# Minibinder substitutions against ribosomal protein bS16

The target was bS16, a protein of the bacterial small ribosomal subunit. Its site combined basic strands and loops, a nonpolar patch and an adjoining helix.

Target sequence: MVKIRLKRVGRRHIPLYRIVVTDSRRARDGKYLEAIGYYNPKTKHLTLNKERVGYWMSKGAQPTDTTKRLIARHTKQTEPQTAQEDLGSARTESEILGG

Starting 82-residue minibinder: EHYEPISDEQRDDISRIMIREAMRHLRRLERLGLGDRYDDYFDEIHERLIRRVRKDYPNVSRDDLDDIGMLAFHRAVRRVRQ

In silico complex, binder last:
Amino acid sequence: MVKIRLKRVGRRHIPLYRIVVTDSRRARDGKYLEAIGYYNPKTKHLTLNKERVGYWMSKGAQPTDTTKRLIARHTKQTEPQTAQEDLGSARTESEILGG
Amino acid sequence: EHYEPISDEQRDDISRIMIREAMRHLRRLERLGLGDRYDDYFDEIHERLIRRVRKDYPNVSRDDLDDIGMLAFHRAVRRVRQ
């Protein structure tokens, strides 16, 4: 099973976490397939690579409860205006000239 | 497969239990003069947090508990060591 979870990577007294994709079938010490983000719980700073999150989710990756919440928070921060509003704006792209 | 999703209420309860338990261990380290070495005890404390929570939540996955425990340890450190 491919999972998305936190990995503690901070130096002594520094609480930093990498958001990583792992394969639990190969349950190897500290190994992960890819690092896709970073979380600092002190500052609440959250970085995620949206493209890589989407890729792994499409492959059936199972986020932990914590990373699921972090992904949702990041999506809300970068969520575009509604798609219907974008389609309304796109009326200029498809209907501007008919030509 | 056999693990159930965690509700908001369950996550909050798990977090509270883990923070309280972590603070207990960190305060013990302070009394022993070992408070500035708390990171050396992270793995031991973390396993104790998981064991404590499993008494109340035996069906929550290890990966879920690991992530919650890592954050709970950080919050406990902030509360005990300012």

All structures were modelled, and effects on binding were judged by computation rather than measured. Each design was made from, and compared with, the best one so far, called the baseline. Substitutions always refer to the binder.

Design 1. D63Y and D64E altered the binder's third helix, where D63 formed salt bridges with target K3 and R5, and D64 hydrogen-bonded to the backbone of target D65. The design ranked far worse. No reliable binding mode emerged. Removing a charge beside two basic residues was a plausible cause, though the longer E64 may also have contributed.

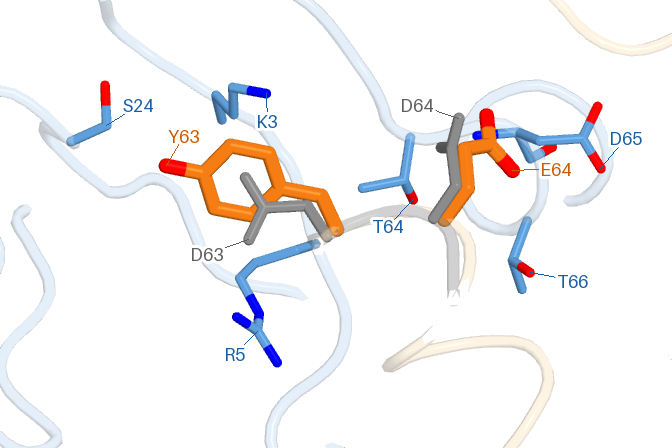
D63Y and D64E near target K3, R5 and D65, with old side chains in gray, new ones in orange and target residues in blue. In every panel, a dashed line is a polar contact in that particular model; the text follows the consensus of the predictions, so the two can differ.

Design 2. D64T and M70V replaced the aspartate bonded to the target's D65 backbone and a methionine lying against target L6, R8 and Y17. The calculation strongly disfavored the pair and could not place the binder with confidence. A short, branched valine probably could not fill the methionine's space, but its effect was not separated from that of D64T.

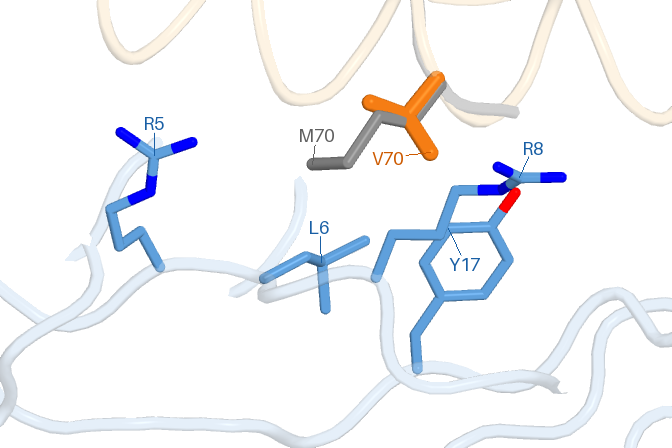
M70V with target R5, L6, R8 and Y17.

Design 3. D39E and F42Y fell in the second helix. Binder D39 had a salt bridge to target R8, contact with R12 and hydrogen bonds to H13, while binder F42 rested on R8. The result was a poorer predicted binder. Both new residues still engaged R8, but E39 no longer reached the target's R12 and H13. That loss or the added tyrosine hydroxyl could have been responsible.

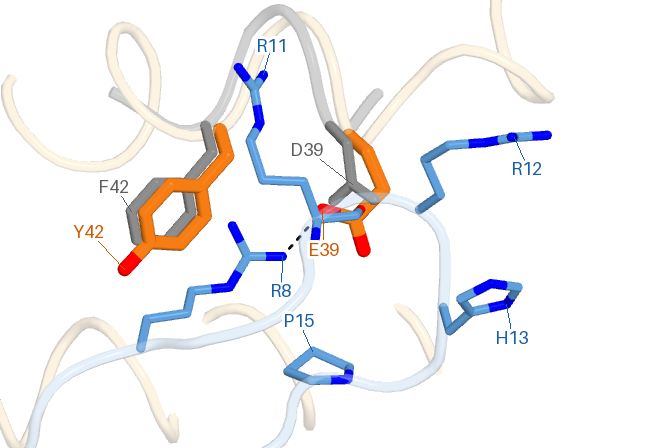
D39E and F42Y with target R8, R12 and H13.

Design 4. D67N and F73V were both in the third helix. D67 hydrogen-bonded to target T64 and the L6 backbone and also touched T66, whereas F73 only grazed target R8. The combination was predicted to be deleterious. The binder docked differently, with N67 against target Y39 and P41 and V73 brushing Y17. The original arrangement may have relied on the carboxylate, the aromatic ring or both.

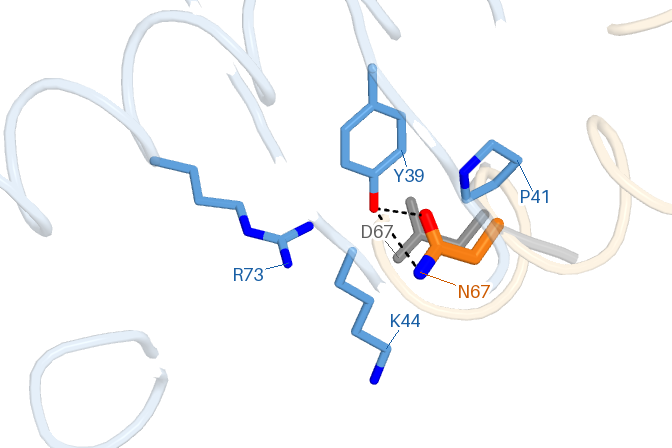
D67N near target Y39 and P41, with the earlier binder superimposed on the new pose.

Design 5. I68V and F73L trimmed two third-helix residues that made only glancing contact with target T66 and R8, respectively. This design ranked much worse, and its docking was uncertain. Such light contacts did not explain the size of the drop.

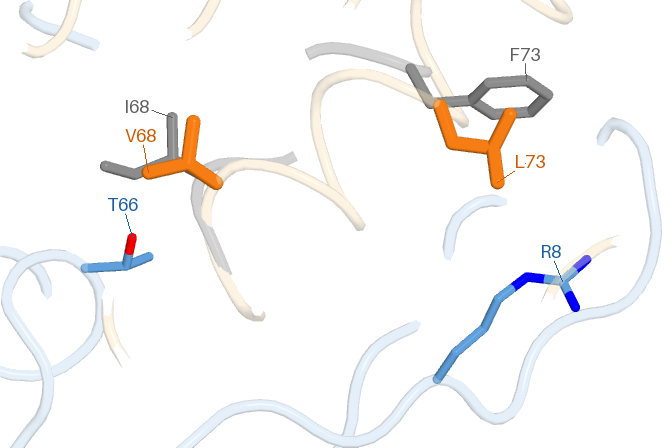
I68V and F73L with target T66 and R8.

Design 6. R75L and R78M exchanged two third-helix arginines for nonpolar residues. R75 had no consistent target partner, and R78 lightly touched target K42. The pair was predicted to be beneficial and became the baseline. L75 lay against target I96, and M78 against K42. Added nonpolar contact and less positive charge near a basic surface were both plausible reasons, although neither substitution was tested alone.

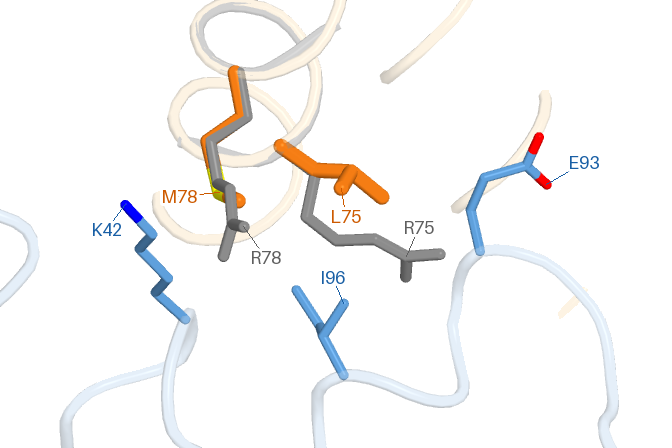
R75L and R78M with target I96 and K42.

Design 7. I6M and L71I changed two nonpolar residues. I6, in the binder's opening loop, touched target D65 and made a backbone hydrogen bond with R69. L71, in the third helix, nestled among target L6, Y17, Y39 and P41. The design ranked worse. M6 retained only the D65 contact and I71 only the L6 contact, suggesting that isoleucine, which branches nearer the backbone, fitted the patch less well.

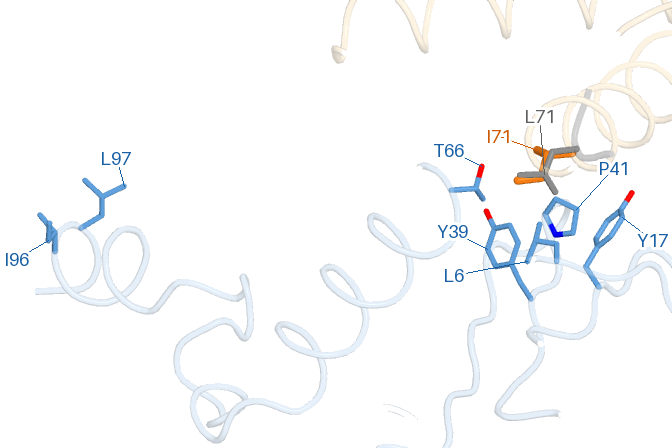
L71I with target L6, Y17, Y39 and P41.

Design 8. D39E was combined with L71I. Binder D39 engaged target R8 and the H13 backbone, and L71 occupied the patch around target L6 and Y17. The calculation disfavored this combination. E39 kept just the R8 salt bridge, while I71 touched target L6 and Y39 but again missed Y17 and P41. The repeated loss cast suspicion on isoleucine without isolating it.

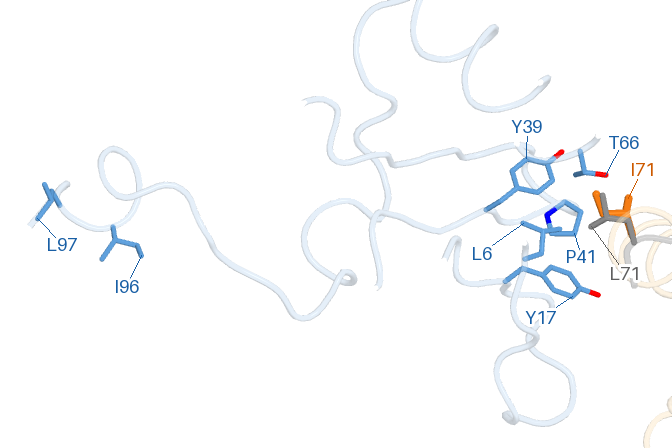
L71I beside target L6, Y17, Y39 and P41.

Design 9. D36S and D67K removed two aspartates. D36, in a binder loop, skimmed target H13, while D67 hydrogen-bonded to target T64 and the L6 backbone and touched R5 and T66. The change was predicted to be severely damaging, and no dependable complex was obtained. D67K seemed the likelier cause, since lysine cannot accept those hydrogen bonds and would bring positive charge close to R5.

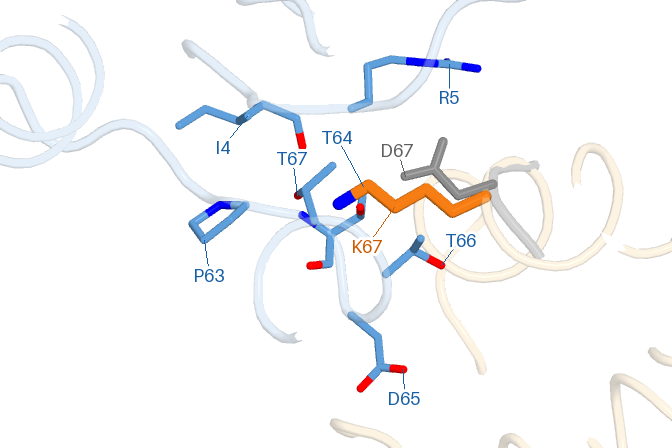
D67K with target R5, T64 and T66.

Design 10. I6M was made alone, at the loop residue that contacted target D65 and R69. It was predicted to be neutral, and the baseline was kept. M6 still touched D65 but lacked the R69 hydrogen bond. Elsewhere, binder S15 met target E93, and binder D67 lost contact with target R5. This tolerance pointed to L71I as the main liability in design 7.

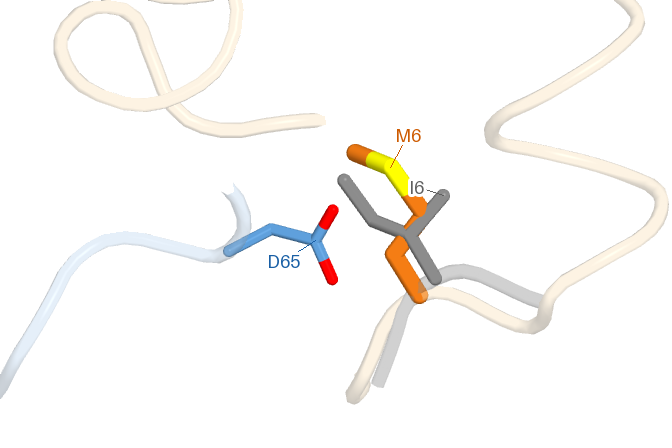
I6M with target D65.

Design 11. R11M replaced a first-helix arginine of the binder that formed a salt bridge with target D65, hydrogen-bonded to T66 and lay along R69 and L97. This was a far poorer predicted binder, with no well-defined placement on the target. Methionine preserves much of arginine's length but lacks its charged, hydrogen-bonding tip. Those polar interactions apparently outweighed any repulsion from target R69.

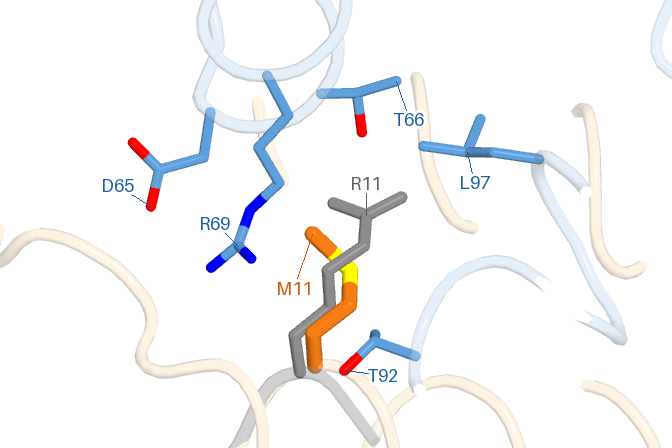
R11M with target D65, T66, R69 and L97.

Design 12. R16E and M70N changed a first-helix arginine with no regular target contact and the methionine that covered target L6, R8 and Y17. The design ranked far below the baseline and had no convincing binding mode. As in design 2, a shorter residue at position 70 may have left that surface poorly covered, though R16E could also have mattered.

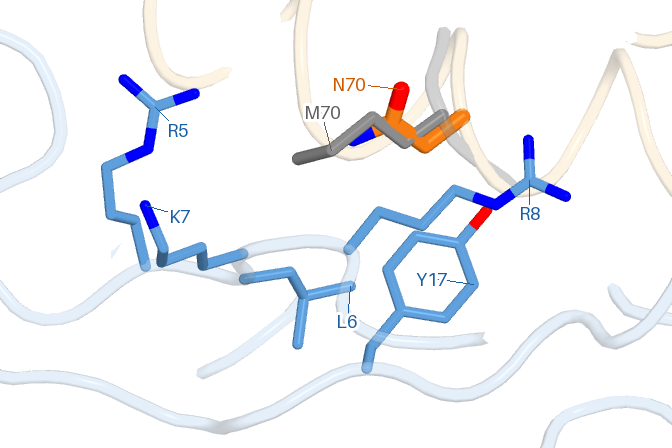
M70N with target L6, R8 and Y17.

Design 13. D8Y and D12A removed two first-helix charges. D8 formed a salt bridge with target R69, and D12 was in marginal contact with target S94. Together they were predicted to be deleterious. Y8 merely brushed R69, and A12 had no lasting partner, so the missing salt bridge was the most evident explanation.

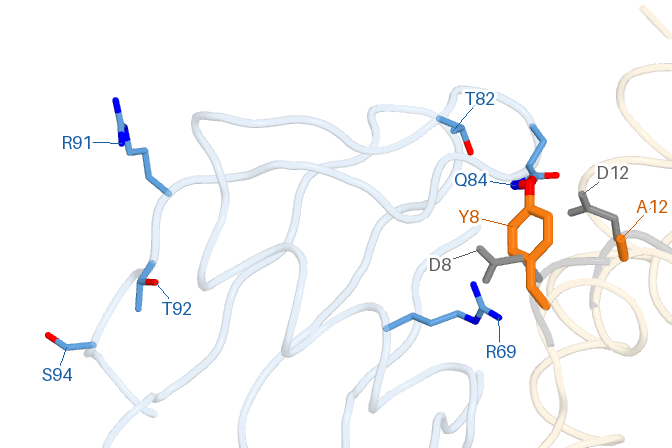
D8Y and D12A with target R69 and S94.

Design 14. D39Y and R79K replaced the aspartate bound to target R8 and the H13 backbone, along with a third-helix arginine that had no stable target contact. The pair was heavily disfavored by the calculation. The binder adopted another pose, with its Y39 on target P41 and K42 and its K79 still unengaged. Losing the acid opposite R8 probably removed an anchor.

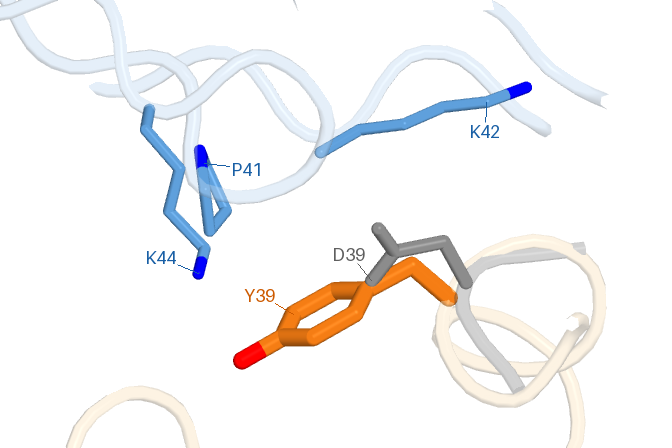
D39Y near target P41 and K42, with the earlier binder superimposed on the new pose.

Design 15. H74D replaced a third-helix histidine that rested on target P15 and P41. The substitution was predicted to be advantageous and was carried forward. D74 kept the P15 contact, formed a salt bridge with target R8 and hydrogen-bonded to Y17. Binder R81 also reached target H13, while binder D67 lost its R5 contact. A short acid evidently suited a spot flanked by a positive charge and a hydroxyl donor.

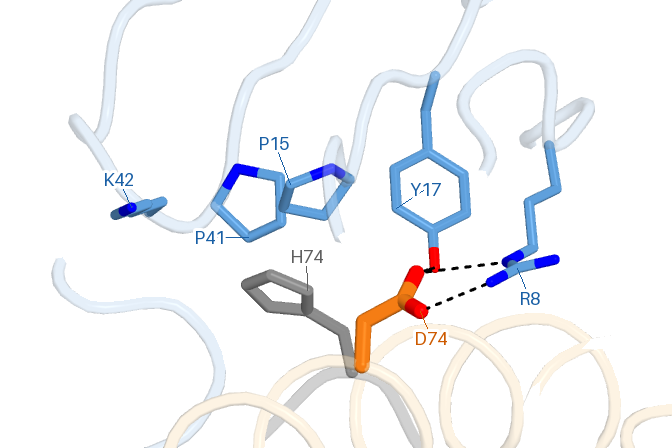
H74D with target R8, P15, Y17 and P41.

Design 16. I6K and I19H replaced the loop isoleucine contacting target D65 and R69 and a first-helix isoleucine that grazed target E95 and I96. The outcome was a much poorer predicted binder. Neither new residue held a target contact, and the pose shifted. Binder R11 lost its salt bridge to target D65, and binder D64 moved near that same acid, although binder D12 gained a salt bridge to target R69. One or both isoleucines may have helped position this end of the binder.

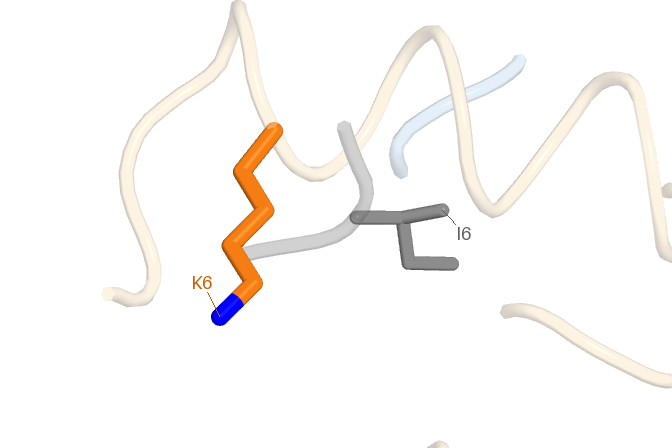
Close-up of I6K in the binder.

Design 17. D39E was paired with L75F. Binder D39 now engaged target R8 and the R12 backbone, and L75 lay on target I96. The design ranked better and became the baseline. E39 kept only the R8 salt bridge, and F75 had no persistent target contact. Binder Y38 gained packing and hydrogen bonds with target H13, while binder R81 lost its hydrogen bond there. The Y38 contacts may have helped, but neither substitution could be credited alone. Since D39E also appeared in two poorer designs, its value probably depended on the rest of the sequence.

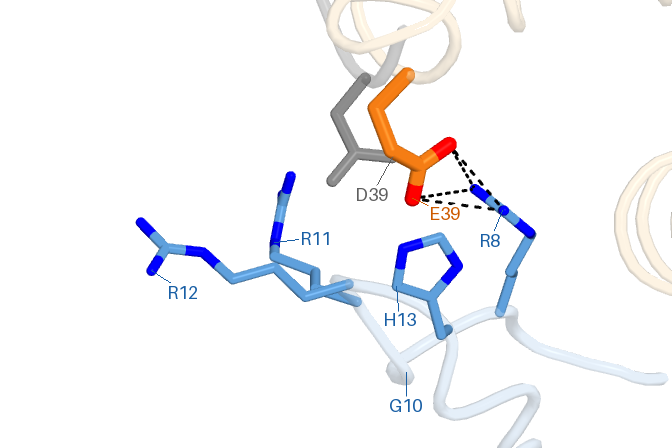
D39E with target R8, R12 and H13.

Design 18. R16F and R79L made two arginines nonpolar, in the first and third helices. Neither had been in sustained contact with the target. The calculation disfavored the pair. The replacements found no partners either, so the contacts left the decline unexplained.

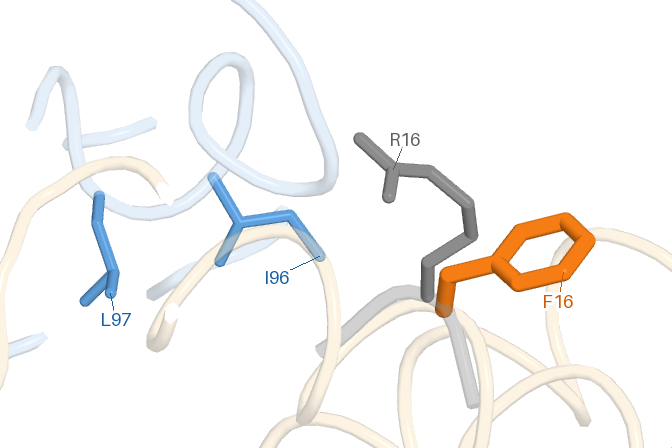
R16F with target I96 and L97.

The best design overall was design 17, which carried D39E, H74D, R75F and R78M relative to the start. It ranked far better than the starting binder, and its interface was predicted with confidence.

Final sequence: EHYEPISDEQRDDISRIMIREAMRHLRRLERLGLGDRYEDYFDEIHERLIRRVRKDYPNVSRDDLDDIGMLAFDFAVMRVRQ

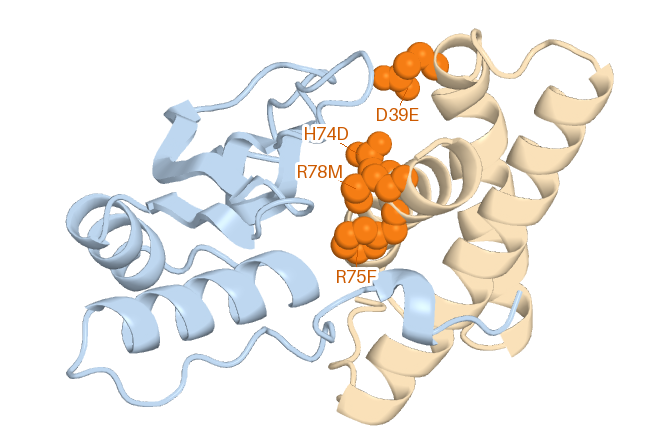
The final complex, with the target in pale blue, the binder in pale orange and side chains that differ from the start as orange spheres.

Overall, the predictions favored a binder whose third helix surrounded a nonpolar core with acidic residues. M70 and L71 covered the patch around target L6 and Y17. Binder D63 and D66 met target K3 or R5, D67 bonded to target T64 and the L6 backbone, and D74 and an acid at position 39 converged on target R8. At the target's helix, the favored arrangement paired binder R11 with D65 and binder D8 with R69. Binder Y38 on target H13, F42 and F73 on R8, and M78 on K42 completed the site.

The clearest evidence, from single substitutions, favored aspartate over histidine at binder position 74 and arginine over methionine at 11, with methionine tolerated at 6. Paired substitutions argued, less directly, against shortening M70 or F73, placing isoleucine at 71, or removing the acids at 8, 39, 63 and 67. Nonpolar replacements for arginine were favored together at 75 and 78, where they gained target contacts, but not at 16 and 79, where they gained none.